Designing a minibinder for Clostridium coenzyme PQQ synthesis protein D

The surface covered on the target, Clostridium coenzyme PQQ synthesis protein D, spans several β-strands, their connecting loops and a neighbouring helix. The 64-residue binder pairs a strand with one of the target's and lays helices alongside. All structures and binding outcomes here are computed predictions, not measurements.

Target sequence: MLGYNTKVCQSKQIDTADLNGDKVMMNLDKGKYFALNSVGSHIWDMMIEEIYVKDLIKILLKEYNVNKKTCESNVLNYLGVLENEELITIK

Starting binder: MSEKEKKLLKALEELIEELRKENPDDFGALGYIGSGSTKELQKNLNMSPEEIKELFKEIKEENQ

Here is the predicted structure of the unmutated complex.
Amino acid sequence: MLGYNTKVCQSKQIDTADLNGDKVMMNLDKGKYFALNSVGSHIWDMMIEEIYVKDLIKILLKEYNVNKKTCESNVLNYLGVLENEELITIK
Amino acid sequence: MSEKEKKLLKALEELIEELRKENPDDFGALGYIGSGSTKELQKNLNMSPEEIKELFKEIKEENQ
């Protein structure tokens, strides 16, 4: 279950390309491509190495003018989408 | 860049532009623009899944 104390990391073997500040990713096993905006791309890059969700949120709160509750909700929702598409692994 | 790489890149840029019109807030919404089918890309571009995989790898390397 994705939560504050969960570790998240990019799945291995996900091919990505940068397109005008956006990021495109492919999962050919599922027959899908995925696109992230600049914020999503930034969060994706933070998960190259394993990171706790709580630490990821802490960094984002310093970088963006957003309240803690909104940041937590948006991050967990976003990571849930990525997990569902097998783009990240959790521990 | 090969002609097939240009076709794939242009198709992806067009799809992303279309999806972006529906997600104007970079952080107040999800960081996720959307997704699409690689099968539809294969059909529209007349490319096999193996071709798309190799071309996408080459596009990735060119962004280095």
């Amino acid at each position: 279950m994705l939560g504050y104390n969960t570790k998240v990391c990019q799945s291995k073997q996900i091919d990505t390309a940068d397109l005008n500040g956006d990021k495109v990713m492919m999962n050919l096993d599922k027959g899908k491509y995925f696109a992230l905006n600049s914020v999503g791309s930034h969060i994706w890059d933070m998960m190259i190495e394993e990171i706790y969700v709580k630490d990821l949120i802490k960094i984002l709160l310093k970088e963006y003018n957003v309240n803690k509750k909104t940041c937590e909700s948006n991050v967990l929702n976003y990571l849930g989408v990525l997990e569902n598409e097998e783009l990240i692994t959790i521990k | 860049m090969s002609e097939k790489e240009k076709k794939l890149l242009k198709a992806l840029e067009e799809l992303i532009e279309e999806l972006r019109k529906e997600n104007p807030d970079d952080f107040g919404a999800l960081g996720y623009i959307g997704s699409g089918s690689t099968k539809e890309l294969q059909k529209n571009l007349n490319m096999s899944p193996e071709e798309i995989k190799e071309l996408f790898k080459e596009i990735k390397e060119e962004n280095q």

Each design edits the baseline, the best binder so far, and replaces it only by coming out ahead.

1. How do p.Leu30Phe and p.Phe56Leu affect the starting binder? Prediction: The design outperforms it in silico, and both edits are kept. In the binder's loop, either residue at 30 only grazes target Asn74 and Tyr78. In its fourth helix, the smaller Leu56 retains target Asp15 and Met26 but gives up Thr16, Ala17 and Val24. Neither edit can be credited alone.

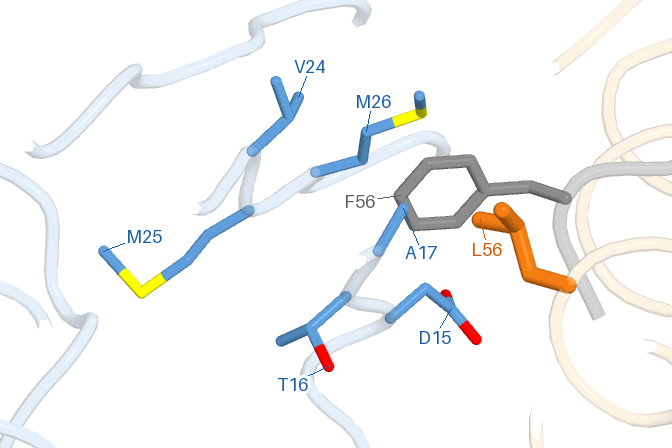
The p.Phe56Leu edit, old side chain gray and new one orange, with target residues including Asp15, Val24 and Met26 in blue. The close-ups each come from a single predicted structure, whose polar contacts are dashed; the text follows the consensus of the predictions, so the two can differ.

2. What does p.Leu19Met do in the first helix? Prediction: It comes out behind the baseline. Methionine keeps leucine's contact with target Tyr33 and adds Ala35, while binder Lys60 stops resting against target Thr16. These contacts offer no clear explanation.

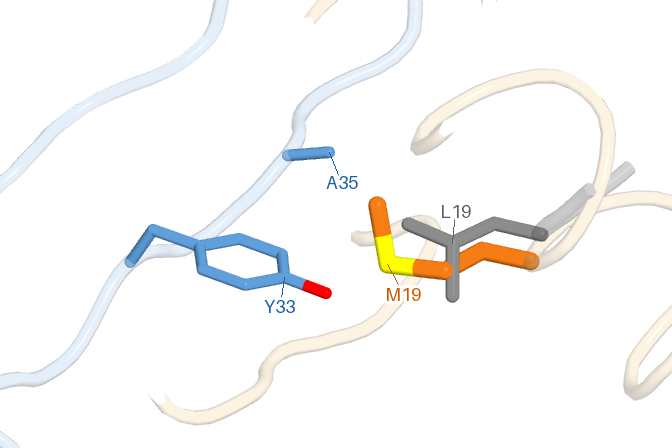
The p.Leu19Met edit beside target Tyr33 and Ala35.

3. How does the loop edit p.Gly31Ala fare? Prediction: It comes out ahead and joins the baseline. Glycine made a backbone hydrogen bond with target Asn37; alanine instead bonds to Asn74 and leans on Tyr78. The backbones of binder Ala29 and Phe30 now bond to target Asn37, suggesting that the added methyl group reseats the loop.

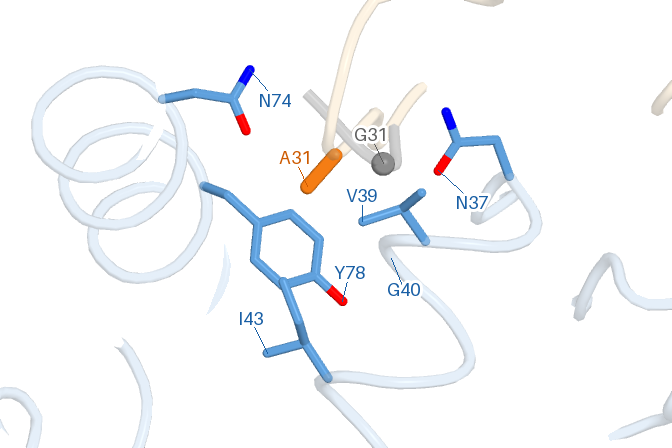
The p.Gly31Ala edit with target Asn37, Asn74 and Tyr78.

4. What follows from p.Phe27Gln with p.Lys53Leu? Prediction: The pair falls far behind. In the second helix, glutamine loses phenylalanine's hold on target Asn37. In the fourth, leucine still touches target Asp15 and Leu28 but cannot replace lysine's salt bridge to Asp29. Either loss could matter.

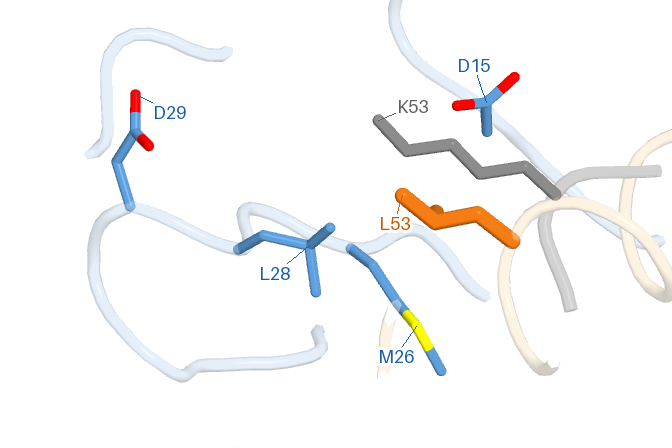
The p.Lys53Leu edit near target Asp15, Leu28 and Asp29.

5. Where do p.Phe30Ile and p.Ala31Gly leave the design? Prediction: It underperforms in silico. In the current baseline, binder Phe30 sits in a largely hydrophobic pocket of target Val39, Leu60, Tyr64, Val66, Cys71, Asn74 and Val75. Isoleucine reaches only Val39, Asn74 and Tyr78, and glycine gives up alanine's contacts for a bond to target Asn37. Poorer pocket filling may contribute.

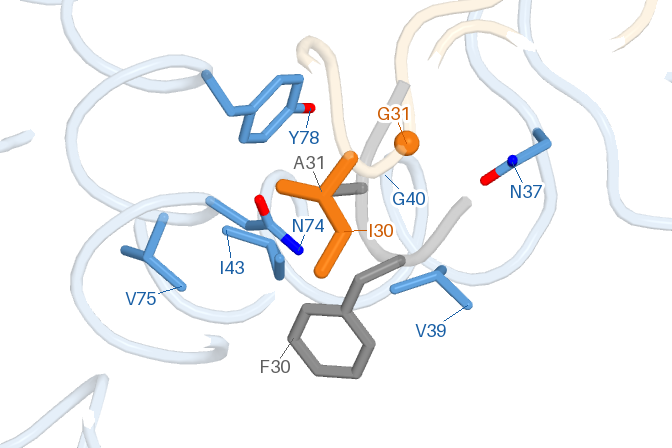
The p.Phe30Ile and p.Ala31Gly edits with target Asn37, Val39, Asn74 and Tyr78.

6. What if p.Ala31Gly accompanies p.Gly36Ala? Prediction: This design comes out far behind. Binder residue 31 again trades target Asn74 and Tyr78 for Asn37, while binder Phe30 loses its own bond to that asparagine. On the binder's strand, Ala36 keeps the backbone bond to target Tyr33 and also nestles against it. The edits' effects cannot be separated.

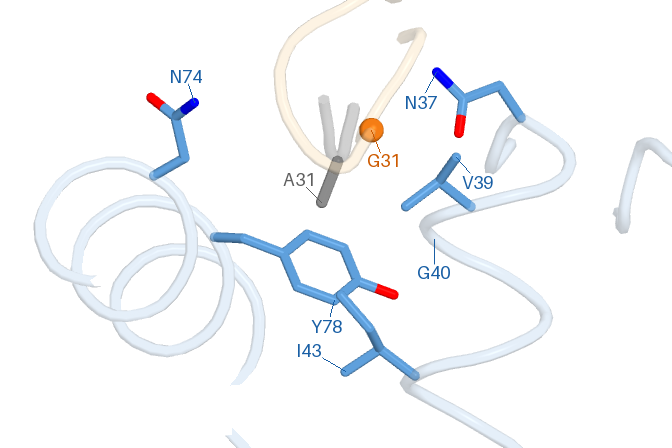
The p.Ala31Gly edit among target Asn37, Asn74 and Tyr78.

7. How do p.Phe30Asn and p.Ile52Val compare with the baseline? Prediction: They underperform heavily in silico. Asparagine preserves the backbone bond to target Asn37 but vacates the pocket. In the fourth helix, valine only brushes target Met26, where isoleucine lay against Met26 and Leu28. Both edits remove nonpolar contact, a plausible cause.

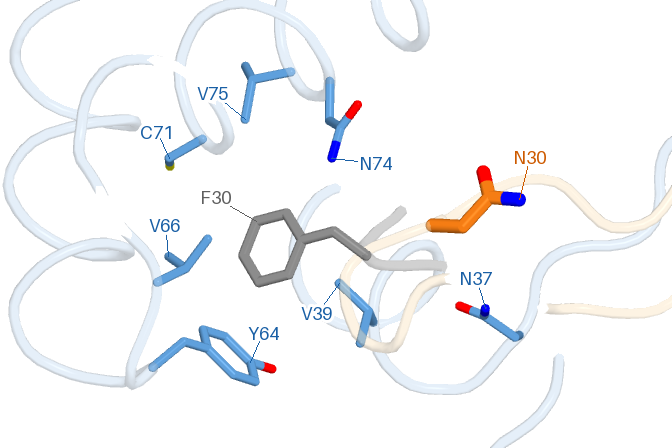
The p.Phe30Asn edit with target Asn37, Val39, Tyr64 and Val75.

8. What comes of p.Leu15Phe plus p.Phe30Leu? Prediction: The design lands far behind. In the binder's first helix, Phe15 extends leucine's contact with target Tyr33 to Phe34 and Ala35. Binder Leu30, however, rests only against target Thr70 and Asn74, so the vacated pocket may outweigh any gain.

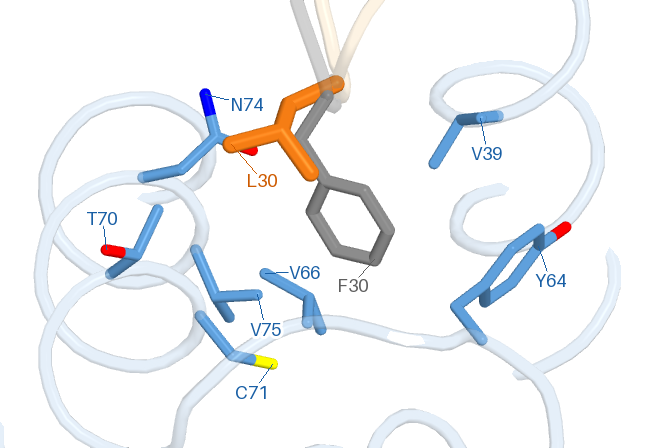
The p.Phe30Leu edit with target Val39, Tyr64, Thr70 and Asn74.

9. How does the binder respond to p.Gly34Val and p.Leu41Trp? Prediction: It underperforms by a wide margin in silico. On the strand, valine keeps glycine's backbone bond to target Ala35 and adds packing there. In the third helix, tryptophan presses on target Met26, which leucine hardly reached. Binder Thr38 and Ile52 lose target Leu28 and Met26, respectively, so the extra bulk may displace neighbours.

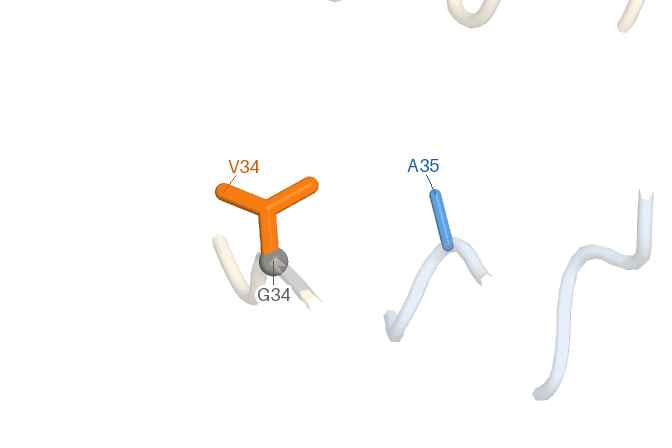
The p.Gly34Val edit beside target Ala35.

10. What does p.Phe30Leu do alone? Prediction: It comes out far behind. The backbone bond to target Asn37 survives, but of the pocket residues, leucine touches only Val39 and Asn74. This isolated edit suggests that hydrophobicity is insufficient without the ring's size and shape.

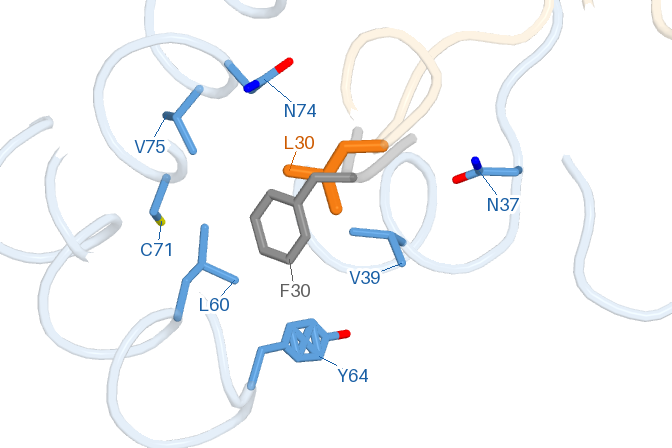
The p.Phe30Leu edit with target Val39, Leu60, Tyr64 and Asn74.

11. What happens with p.Arg20Asn and p.Tyr32Ile? Prediction: Together they fall far behind. In the first helix, arginine's salt bridge to target Asp22 becomes a hydrogen bond. On the strand, isoleucine meets target Tyr78 and Val81 but loses tyrosine's backbone bonds to Asn37, possibly loosening the strand pairing.

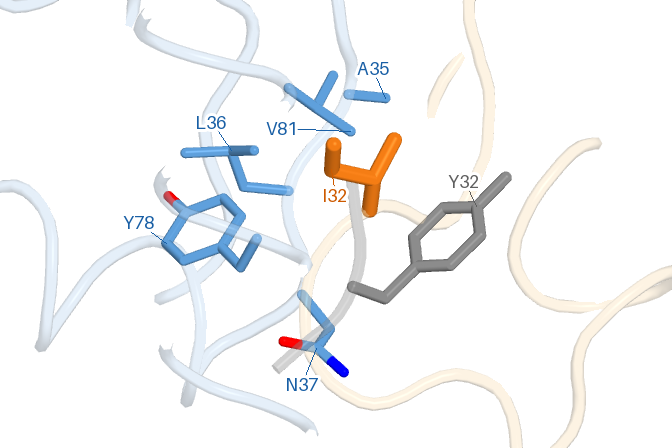
The p.Tyr32Ile edit near target Asn37, Tyr78 and Val81.

12. How do p.Asp26Tyr and p.Ser35Glu fare? Prediction: They outperform the baseline in silico, and both carry forward. In the second helix, aspartate had no stable partner, whereas tyrosine hydrogen-bonds to target Asp22, Asn37 and the Leu36 backbone, lying against the latter two residues. On the strand, glutamate keeps serine's contact with target Phe34 and adds a salt bridge to Lys32, though near the like-charged Glu85. Either edit, or both, could supply the gain.

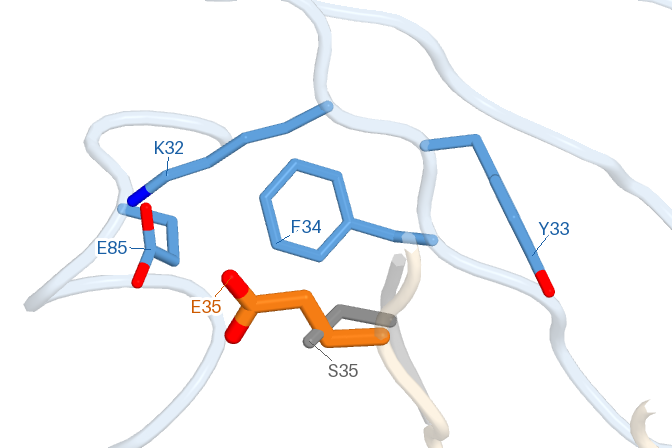
The p.Ser35Glu edit with target Lys32, Phe34 and Glu85.

13. What is the effect of p.Arg20Tyr? Prediction: The design comes out behind. A hydrogen bond replaces the salt bridge to target Asp22, and binder Ile16 and Leu19 lose touch with target Leu19 and Ala35, respectively. The ring may disturb the seating of the first helix.

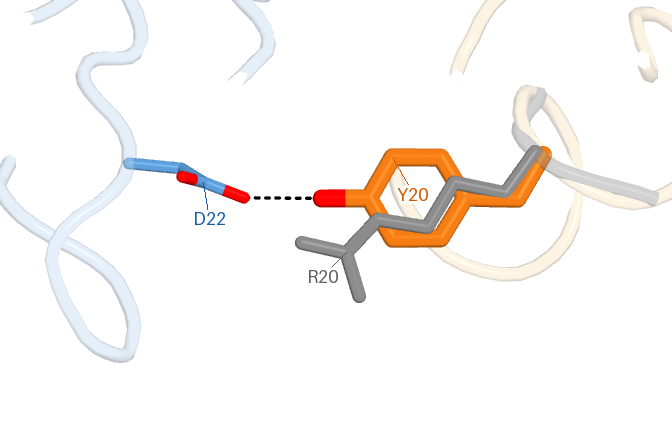
The p.Arg20Tyr edit beside target Asp22.

14. Where do p.Leu15Pro and p.Arg20Lys place the design? Prediction: It finishes about level, so the baseline stands. Proline swaps leucine's packing against target Tyr33 for a backbone hydrogen bond, and lysine loses arginine's bridge to target Asp22. New contacts, including binder Leu9 with target Leu19 and binder Leu41 with target Met26, may compensate.

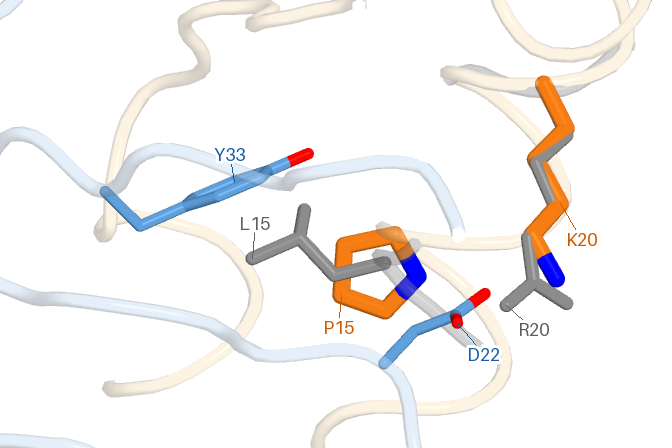
The p.Leu15Pro and p.Arg20Lys edits with target Asp22 and Tyr33.

15. How does p.Phe30Lys compare? Prediction: It underperforms sharply in silico. Lysine retains the backbone bond to target Asn37 but none of phenylalanine's pocket contacts, probably because burying a charge among nonpolar residues is costly.

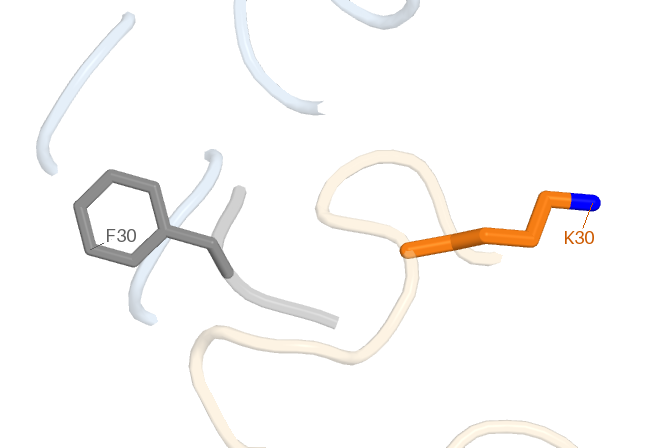
The p.Phe30Lys edit, with the old binder laid onto the new pose and no target residue close enough to draw.

16. What results from p.Lys53Met? Prediction: The design comes out far behind. Like leucine in design 4, methionine keeps contact with target Asp15 and Leu28 but loses the salt bridge to Asp29. With no second edit involved, the missing positive charge is the likely cause.

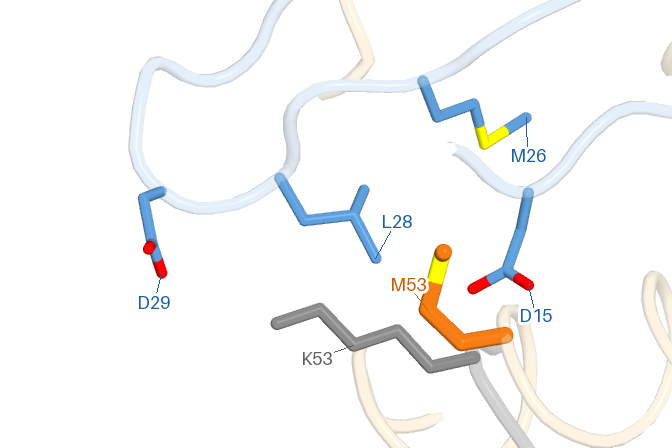
The p.Lys53Met edit near target Asp15, Leu28 and Asp29.

The best overall is design 12, carrying p.Asp26Tyr, p.Leu30Phe, p.Gly31Ala, p.Ser35Glu and p.Phe56Leu. It comes out far ahead of the starting binder in the prediction, with a confidently modelled interface.

Final binder: MSEKEKKLLKALEELIEELRKENPDYFGAFAYIGEGSTKELQKNLNMSPEEIKELLKEIKEENQ

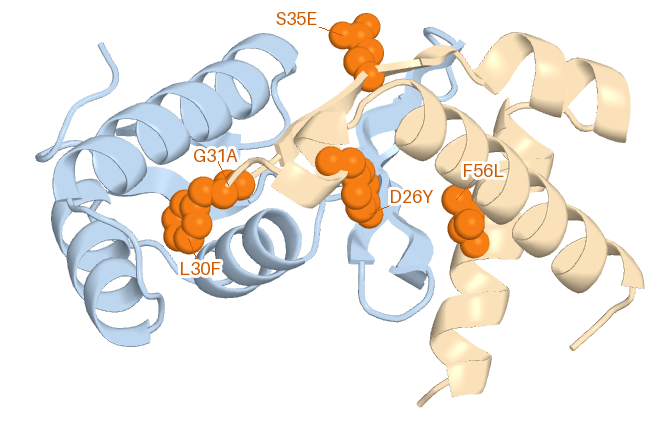
The whole final complex, with the target pale blue, the binder pale orange and side chains that differ from the start as orange spheres.

The predictions favor a binder whose strand pairs with the backbone of target Tyr33, Ala35 and Asn37, preceded by a loop that fills the pocket around target Val39, Tyr64 and Val75. Binder position 30 does best with phenylalanine: leucine or lysine alone falls far behind, and paired edits involving isoleucine or asparagine also trail. Alanine is preferred to glycine at binder position 31, against target Tyr78, and lysine to a neutral chain at binder position 53, opposite target Asp29.

Binder Tyr26 and Glu35, reaching target Asp22 and Lys32 respectively, are favored as a pair, while binder Leu56 is never tested alone. Arginine outperforms tyrosine at binder position 20, though design 14 suggests its salt bridge is dispensable in some settings. On the weaker evidence of paired edits, the predictions also favor keeping binder Phe27, Tyr32 and Ile52, and avoiding extra bulk at binder positions 34, 36 and 41.